# Substitutions in a minibinder against a MobA-like protein

The target was an archaeal MobA-like NTP transferase domain-containing protein, possibly just one domain of it.

Target sequence: MKAYIPVKTSERLPGKHLMKICGRPMLDIVREKLSQIGEVVILSKLNIPFPYEYDHSENIMELVYGLSMTNDSFMIVAGDMPFFTPKDLNIILSAFSGKSIVPVHNNGRMEPLFAIYSGRLEMGTNLRDMLRRSGFVGIDAGLFSKNAFFNVNTQSDLSKANEICKNCFE

Starting binder, the first template: MRLIAEIEFELDGIRVLARVRIDDDGEPVFTASLEVTDDPDVTDEDFARAFQEARRRARELLR

Structure prediction before any mutation:
Amino acid sequence: MKAYIPVKTSERLPGKHLMKICGRPMLDIVREKLSQIGEVVILSKLNIPFPYEYDHSENIMELVYGLSMTNDSFMIVAGDMPFFTPKDLNIILSAFSGKSIVPVHNNGRMEPLFAIYSGRLEMGTNLRDMLRRSGFVGIDAGLFSKNAFFNVNTQSDLSKANEICKNCFE
Amino acid sequence: MRLIAEIEFELDGIRVLARVRIDDDGEPVFTASLEVTDDPDVTDEDFARAFQEARRRARELLR
Repeated sequence: MKAYIPVKTSERLPGKHLMKICGRPMLDIVREKLSQIGEVVILSKLNIPFPYEYDHSENIMELVYGLSMTNDSFMIVAGDMPFFTPKDLNIILSAFSGKSIVPVHNNGRMEPLFAIYSGRLEMGTNLRDMLRRSGFVGIDAGLFSKNAFFNVNTQSDLSKANEICKNCFE
Repeated sequence: MRLIAEIEFELDGIRVLARVRIDDDGEPVFTASLEVTDDPDVTDEDFARAFQEARRRARELLR
């Protein structure tokens, strides 16, 4: 499964993708875990010290829509989501059956930046709208590890992330 | 994965196909395919209710 990691500027935590979590740059943690499932492409508008492809899209909807035109299926994983496990990847991959698949929480909230996109997508006003217009499979988010979807967006999140490291091995 | 339950219904303009499978560790895996049937005005709340109802019905079958 080919995976794409979109990297965007962060106003709340500039340079966050290079900040260390568990002694490693956050983006490297995400990239390395995804390398277990296939080719990994980092898509960035920023000049970063990792191999990347330049992101020509204006927004995440255009990025994902454009990828759907050139790929049969692909995974999107946020570059600021360092705590998903190899088991979490296996859960969503094992449930993939040729339709886009996205974790859905009990309250209906989706995780569109930890999802497999498949087939031609219809453009929408956000990723959730694109999934709804195109049809999708929801998988219960409760199946995933406790911190799988934790995003690092602030200094407070970074502090919490380093607390999680003490409990987050295999 | 082995399929152990399947439920199909329609709710609020959304066709739902829910499935429970057993993974390699013997744990149940719940999924629901959600597709709009005719109504372009189906909301986020409608999708949330459809997913929640699918999950509720699947749990009842496994009791």

All structures and binding changes described here were computed, not measured.

## Step 1: Ser33Tyr and Val36Glu

Ser33Tyr with Val36Glu, both in the binder's third strand, was predicted to be very harmful. Ser33 had hydrogen-bonded to target Lys99, whereas tyrosine lay across that lysine and target residues 135–137. Binder Glu35 also lost its salt bridge to Lys99, so the ring may have disturbed a polar site. Position 36 remained peripheral.

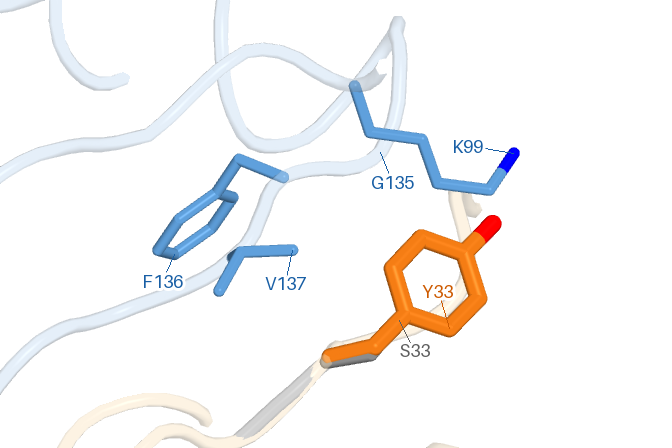
Ser33Tyr near target Lys99, Phe136 and Val137, with the old side chain gray, the new one orange and target residues blue. Each close-up shows one of several predicted models, with close polar atoms joined by dashes; only those that persist from model to model count as bonds in the text.

## Step 2: Phe47Trp and Phe51Pro

With Phe47Trp and Phe51Pro in the binder's first helix, the modelled interface deteriorated sharply. Tryptophan kept the old contacts with target Arg132 and Phe136. Phe51 had covered target Val104 and Gly138, but proline only grazed the valine. Proline lacks a backbone NH, so it may also have strained the helix.

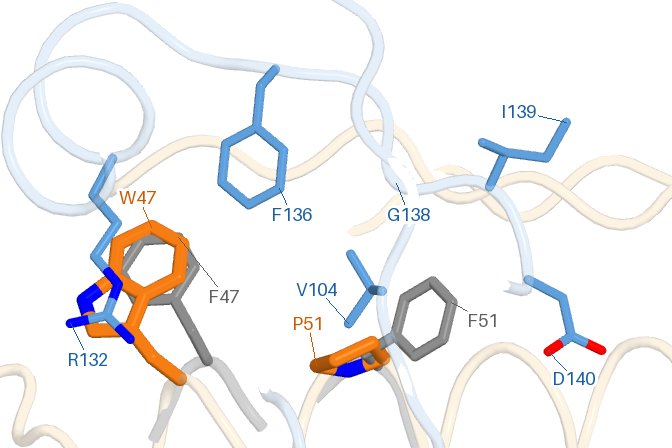
Phe47Trp and Phe51Pro near target Val104, Arg132, Phe136 and Gly138.

## Step 3: Glu35His and Phe47Ile

Glu35His and Phe47Ile were expected to hurt badly. Histidine, usually uncharged, did not preserve the salt bridge from the binder's strand to target Lys99. Isoleucine stayed against target Arg132 and reached Met110, but left Phe136. Either the lost charge pair or the lost aromatic contact could have been responsible.

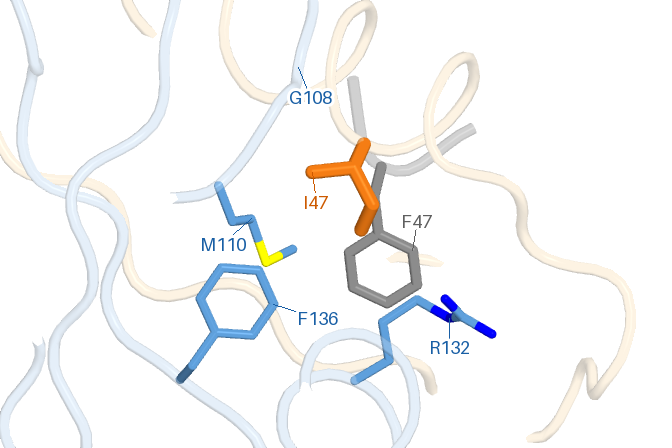
Phe47Ile among target Met110, Arg132 and Phe136.

## Step 4: Ala32Lys and Arg55His

Combining Ala32Lys with Arg55His was predicted to diminish binding greatly, and the binder could not be placed reliably. In the template, the backbone of strand residue Ala32 hydrogen-bonded to target Gly138, while Arg55 reached from the helix to target Asn106 and Asp140. Lysine may have crowded the paired strands, and histidine may have been too short to replace arginine.

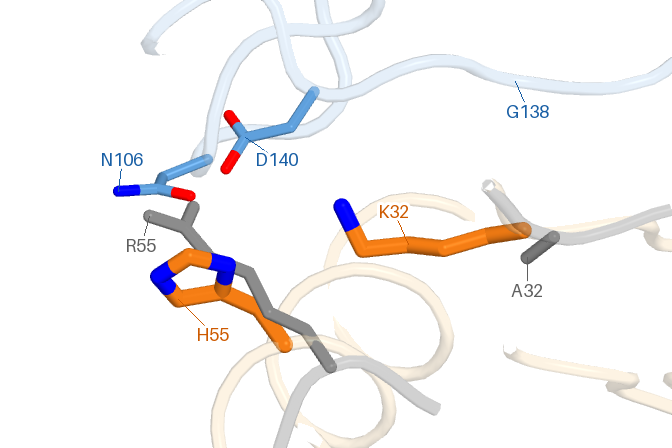
Ala32Lys and Arg55His with target Asn106, Gly138 and Asp140.

## Step 5: Val29Leu and Phe47Met

The modelled interaction got much weaker after Val29Leu and Phe47Met. Valine had rested against target Leu143, but leucine, which favors strands less, found no consistent partner. Methionine retained target Phe136 and let go of Arg132, perhaps because a flexible chain filled that space less well than a ring.

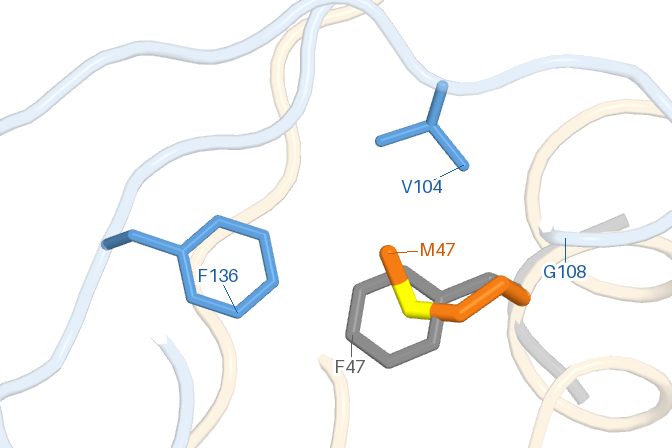
Phe47Met near target Val104, Gly108 and Phe136, with the old binder superimposed on the new pose.

## Step 6: Ser33Phe and Leu34Thr

Ser33Phe plus Leu34Thr was predicted to be strongly harmful. As with tyrosine, a ring at binder position 33 lay over target residues 135–137, and both Ser33's hydrogen bond and Glu35's salt bridge to target Lys99 disappeared. Threonine kept the backbone hydrogen bond to target Phe136 but lacked leucine's hydrophobic contact with it.

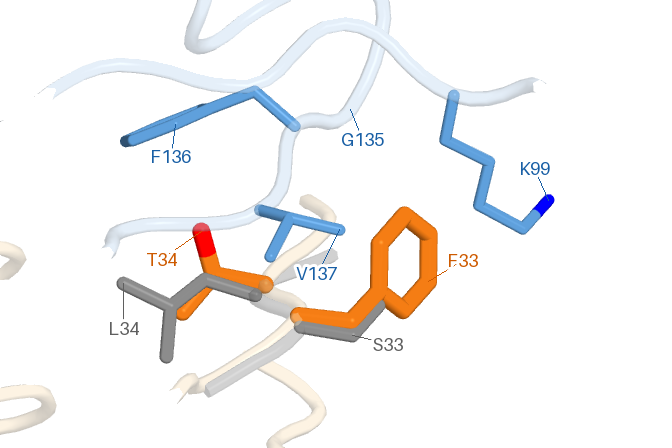
Ser33Phe and Leu34Thr beside target Lys99, Phe136 and Val137.

## Step 7: Ala32Tyr and Ser33Val

Ala32Tyr together with Ser33Val was expected to hurt severely, leaving the binding pose uncertain. Valine had no hydroxyl to offer target Lys99. Tyrosine added considerable bulk where the binder's strand met target Gly138, a plausible obstacle to backbone pairing.

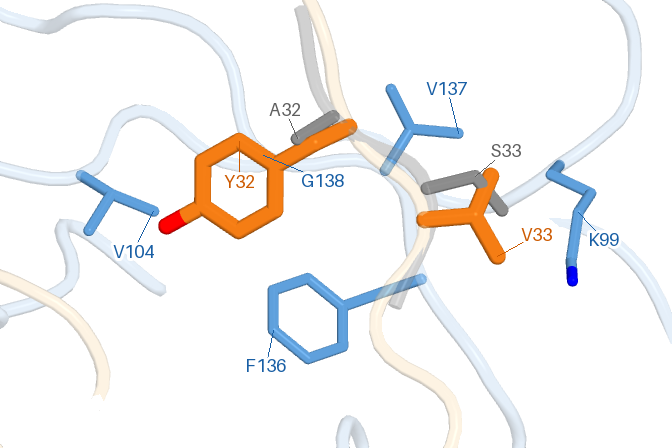
Ala32Tyr and Ser33Val with target Lys99, Val104 and Gly138.

## Step 8: Leu34Phe and Glu35Lys

The modelled interface deteriorated greatly with Leu34Phe and Glu35Lys. Phenylalanine preserved leucine's backbone bond and side-chain contact with target Phe136. The charge reversal, however, removed the salt bridge to target Lys99, and binder Ser33 lost its bond to that residue too. Repulsion between the lysines was a possible cause.

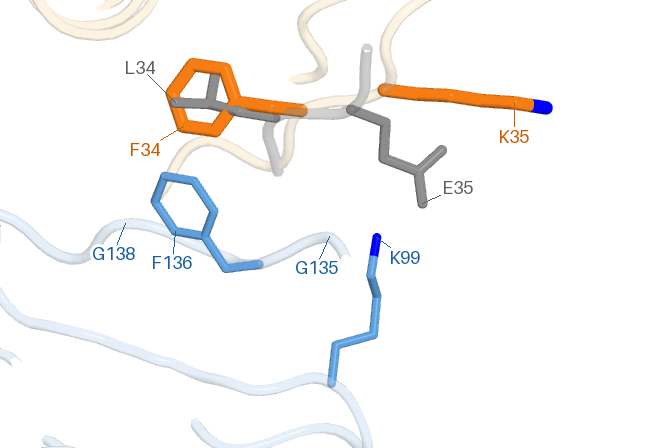
Leu34Phe and Glu35Lys near target Lys99 and Phe136.

## Step 9: Asp25Glu and Leu34Ala

Asp25Glu and Leu34Ala were predicted to diminish binding substantially. The longer acid in the binder's loop gained a salt bridge to target Lys87. Alanine, though, hardly reached target Phe136, the backbone bond there was gone, and binder Ser33 released target Lys99. The peripheral charge pair apparently could not offset a loosened central strand.

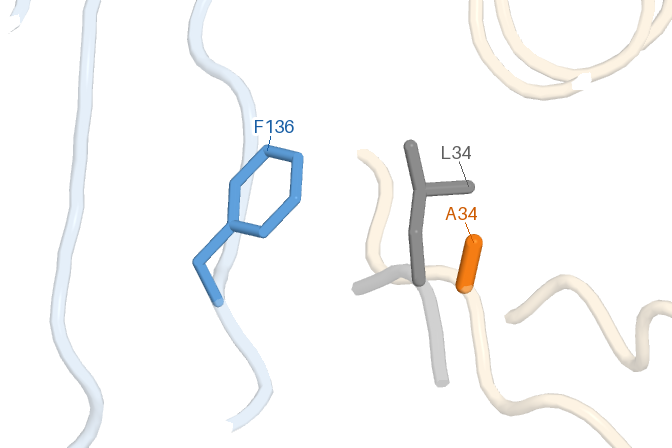
Leu34Ala opposite target Phe136.

## Step 10: Ala32Arg and Phe51Trp

Ala32Arg paired with Phe51Trp was predicted to be highly harmful, and no dependable pose emerged. Both original residues had met target Gly138, the alanine through its backbone and the phenylalanine through its ring. Enlarging both may have overfilled this region.

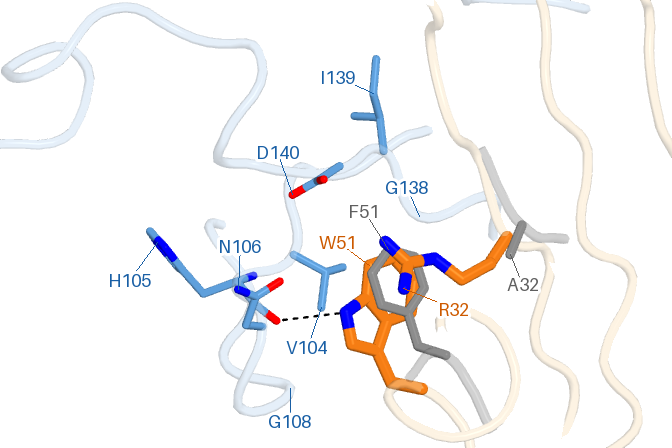
Ala32Arg and Phe51Trp around target Val104, Gly138 and Asp140.

## Step 11: Ala48Glu and Gln52Gly

Ala48Glu and Gln52Gly made the modelled interaction far weaker. Glutamate leaned on target Gly108, which alanine had only brushed. Glycine gave up glutamine's hydrogen bond to the backbone of target Asn106, and its flexibility may have destabilized the binder's helix.

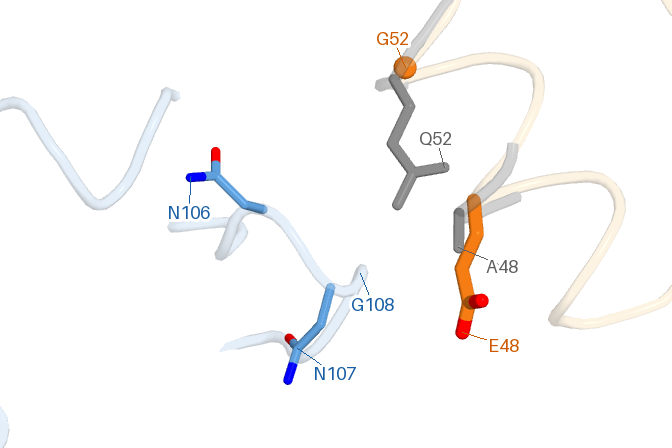
Ala48Glu and Gln52Gly facing target Asn106, Asn107 and Gly108.

## Step 12: Pro28Lys and Arg55Lys

Pro28Lys with Arg55Lys was predicted to boost binding. Position 28 still only skimmed target Leu143, and Lys55 kept arginine's hydrogen bond to target Asn106 and salt bridge to Asp140. The contacts therefore did not explain the gain, although removing a proline might have regularized the binder's strand. Both substitutions entered the template.

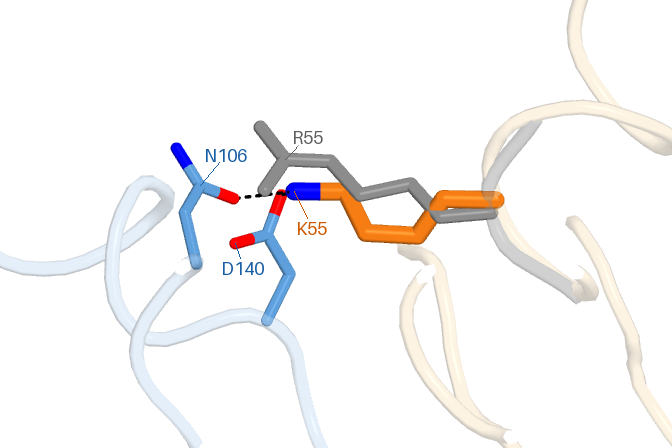
Arg55Lys with target Asn106 and Asp140.

## Step 13: Ala32Val and Gln52Arg

On the new template, Ala32Val and Gln52Arg were expected to hurt considerably. Valine maintained the backbone bond to target Gly138, and arginine both bonded to and lay against target Asn106. Binder Phe51, however, traded contact with Gly138 for contact with target Asp140, hinting that the branched valine had nudged the ring aside.

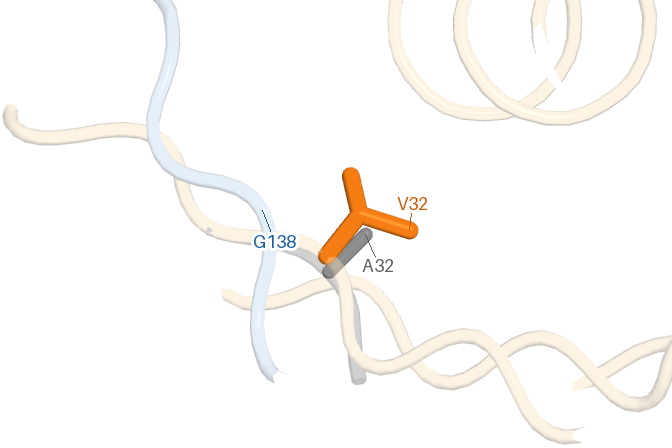
Ala32Val opposite target Gly138.

## Step 14: Phe30Ala and Leu34Met

After Phe30Ala and Leu34Met, the modelled interface deteriorated markedly. Binder position 30 lost its backbone bond and side-chain contact with target Asp140. Met34 bonded to the backbone of target Gly138, whereas leucine had paired with Phe136. This suggested that the strands had slipped out of their original register.

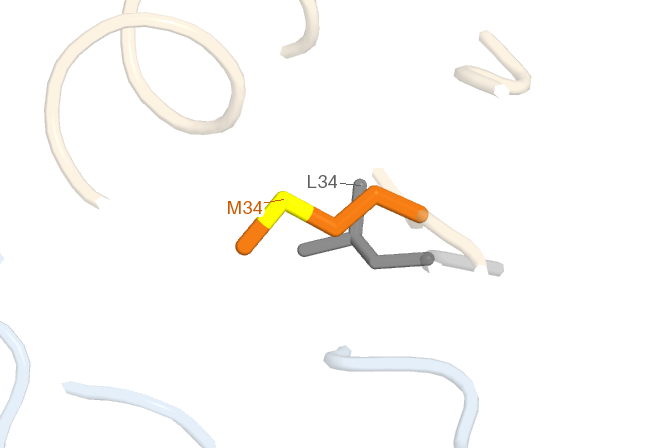
Leu34Met, with the old binder overlaid on the new pose and no target residue near enough to draw.

## Step 15: Ala32Glu and Asp44Asn

Ala32Glu and Asp44Asn were predicted to diminish binding drastically, with no trustworthy placement of the binder. Asparagine removed the charge that had paired the binder's helix with target Arg132. Glutamate brought bulk and charge to the tight site by target Gly138, and every enlargement tried there had now accompanied a large predicted loss.

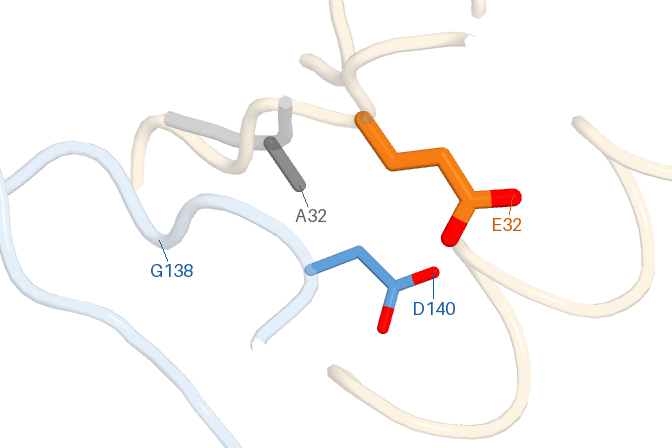
Ala32Glu near target Gly138 and Asp140, with the variant superimposed on the earlier design's pose.

## Step 16: Phe30Ser and Asp44Gln

The modelled interaction became much weaker with Phe30Ser and Asp44Gln, and the binder shifted position. Serine, like alanine before it, lost the hold on target Asp140. Neutral glutamine gave up the salt bridge to target Arg132, instead bonding to the backbone of Asn107 and touching Gly108 and Arg128. Losing anchors on both strand and helix may have let the binder slide.

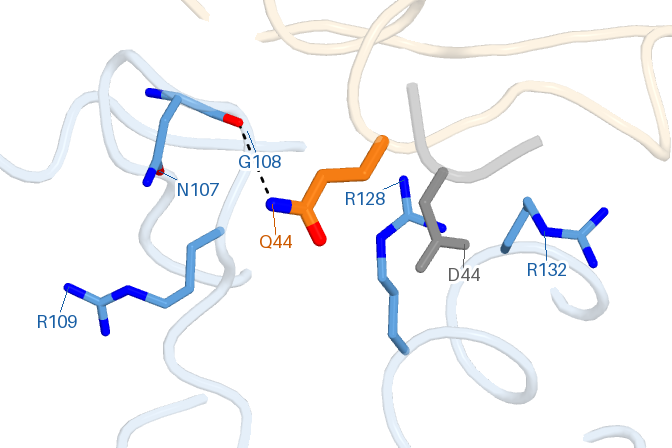
Asp44Gln among target Asn107, Gly108, Arg128 and Arg132.

## Step 17: Asp44Glu and Gln52Arg

Asp44Glu combined with Gln52Arg was predicted to be helpful. Glutamate kept the negative charge and, being longer, formed salt bridges with both Arg128 and Arg132 on the target's helix while lying along the latter. Arg52 rested on target Asn106 without glutamine's hydrogen bond. The extended charge pairing offered a plausible explanation, though neither substitution was tested alone. Both were carried into the template.

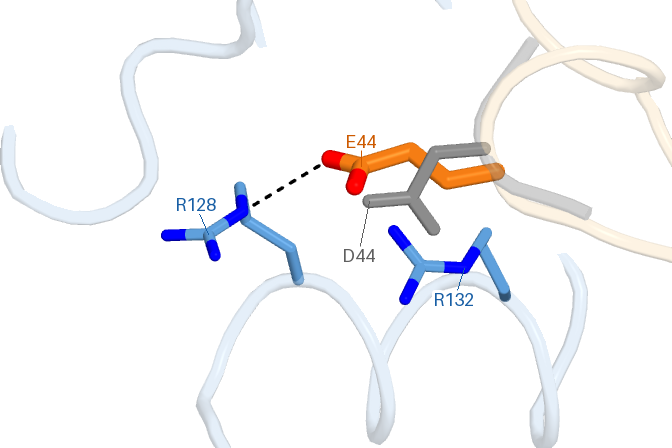
Asp44Glu with target Arg128 and Arg132.

## Step 18: Glu27Gln and Ser33Glu

Glu27Gln and Ser33Glu were predicted to be harmless, leaving binding about the same. Gln27 gained contact with target Leu143. Glu33 replaced serine's hydrogen bond to target Lys99 with a salt bridge and also touched Val137. Position 33 thus seemed to tolerate a longer side chain that still suited the lysine. The template stayed unchanged.

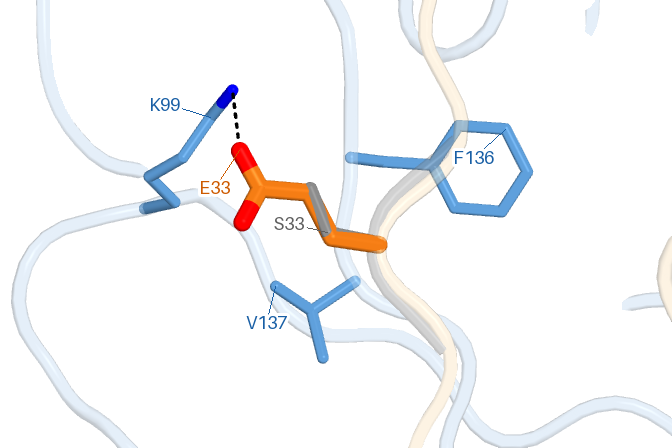
Ser33Glu beside target Lys99, Phe136 and Val137.

## Step 19: Val29Ile and Ala32Val

Val29Ile and Ala32Val were expected to hurt greatly. Isoleucine still met target Leu143 and valine still bonded to target Gly138, while binder Met1 lost target Ala95 and binder Glu27 gained a salt bridge to target Lys87. These small changes did not account for the loss. Val32 was the likelier cause, since it also featured in step 13, whose other substitution later proved compatible with a predicted gain.

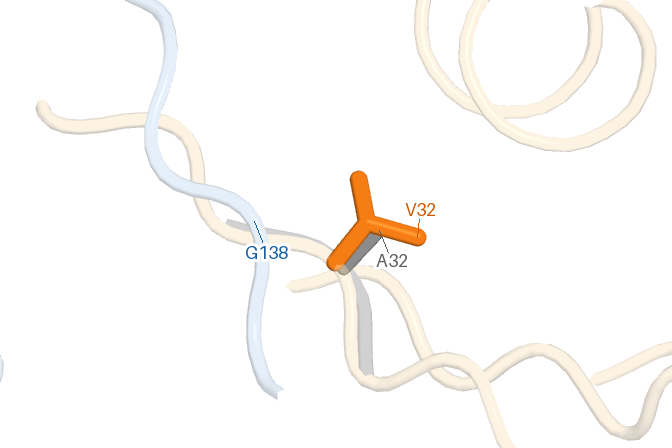
Ala32Val next to target Gly138.

## The resulting design

The best design came from step 17 and carried Pro28Lys, Asp44Glu, Gln52Arg and Arg55Lys. It was predicted to bind more strongly than the starting binder, with a confidently modelled interface.

Final sequence: MRLIAEIEFELDGIRVLARVRIDDDGEKVFTASLEVTDDPDVTEEDFARAFREAKRRARELLR

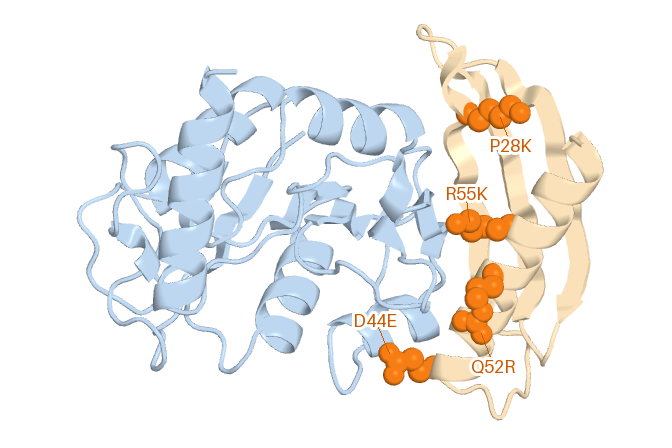
The whole final complex, with the target pale blue, the binder pale orange and side chains differing from the start as orange spheres.

## What this target wants from a binder

The predictions favored a binder strand paired with the target's strand, through backbone bonds from Phe30, Ala32 and Leu34 to target Asp140, Gly138 and Phe136, respectively. They favored a small residue at 32 and the original large hydrophobic ones at 30 and 34. Binder Val29 and Thr31 added nonpolar contact with target Leu143, Val137 and Ile139. Target Lys99 was best served by serine or glutamate at binder position 33 and an acid at 35.

On the binder's helix, the predictions favored glutamate at 44 facing target Arg128 and Arg132, and phenylalanines at 47 and 51 covering target Phe136 and Val104. A long polar side chain at 52 suited target Asn106, and lysine at 55 linked it with target Asp140.

Because substitutions came in pairs, the individual warnings are inferences. The predictions argued against anything larger than alanine at binder position 32, rings at 33, shrinking 30 or 34, removing the negative charge at 35 or 44, and placing proline or glycine within the contacting helix.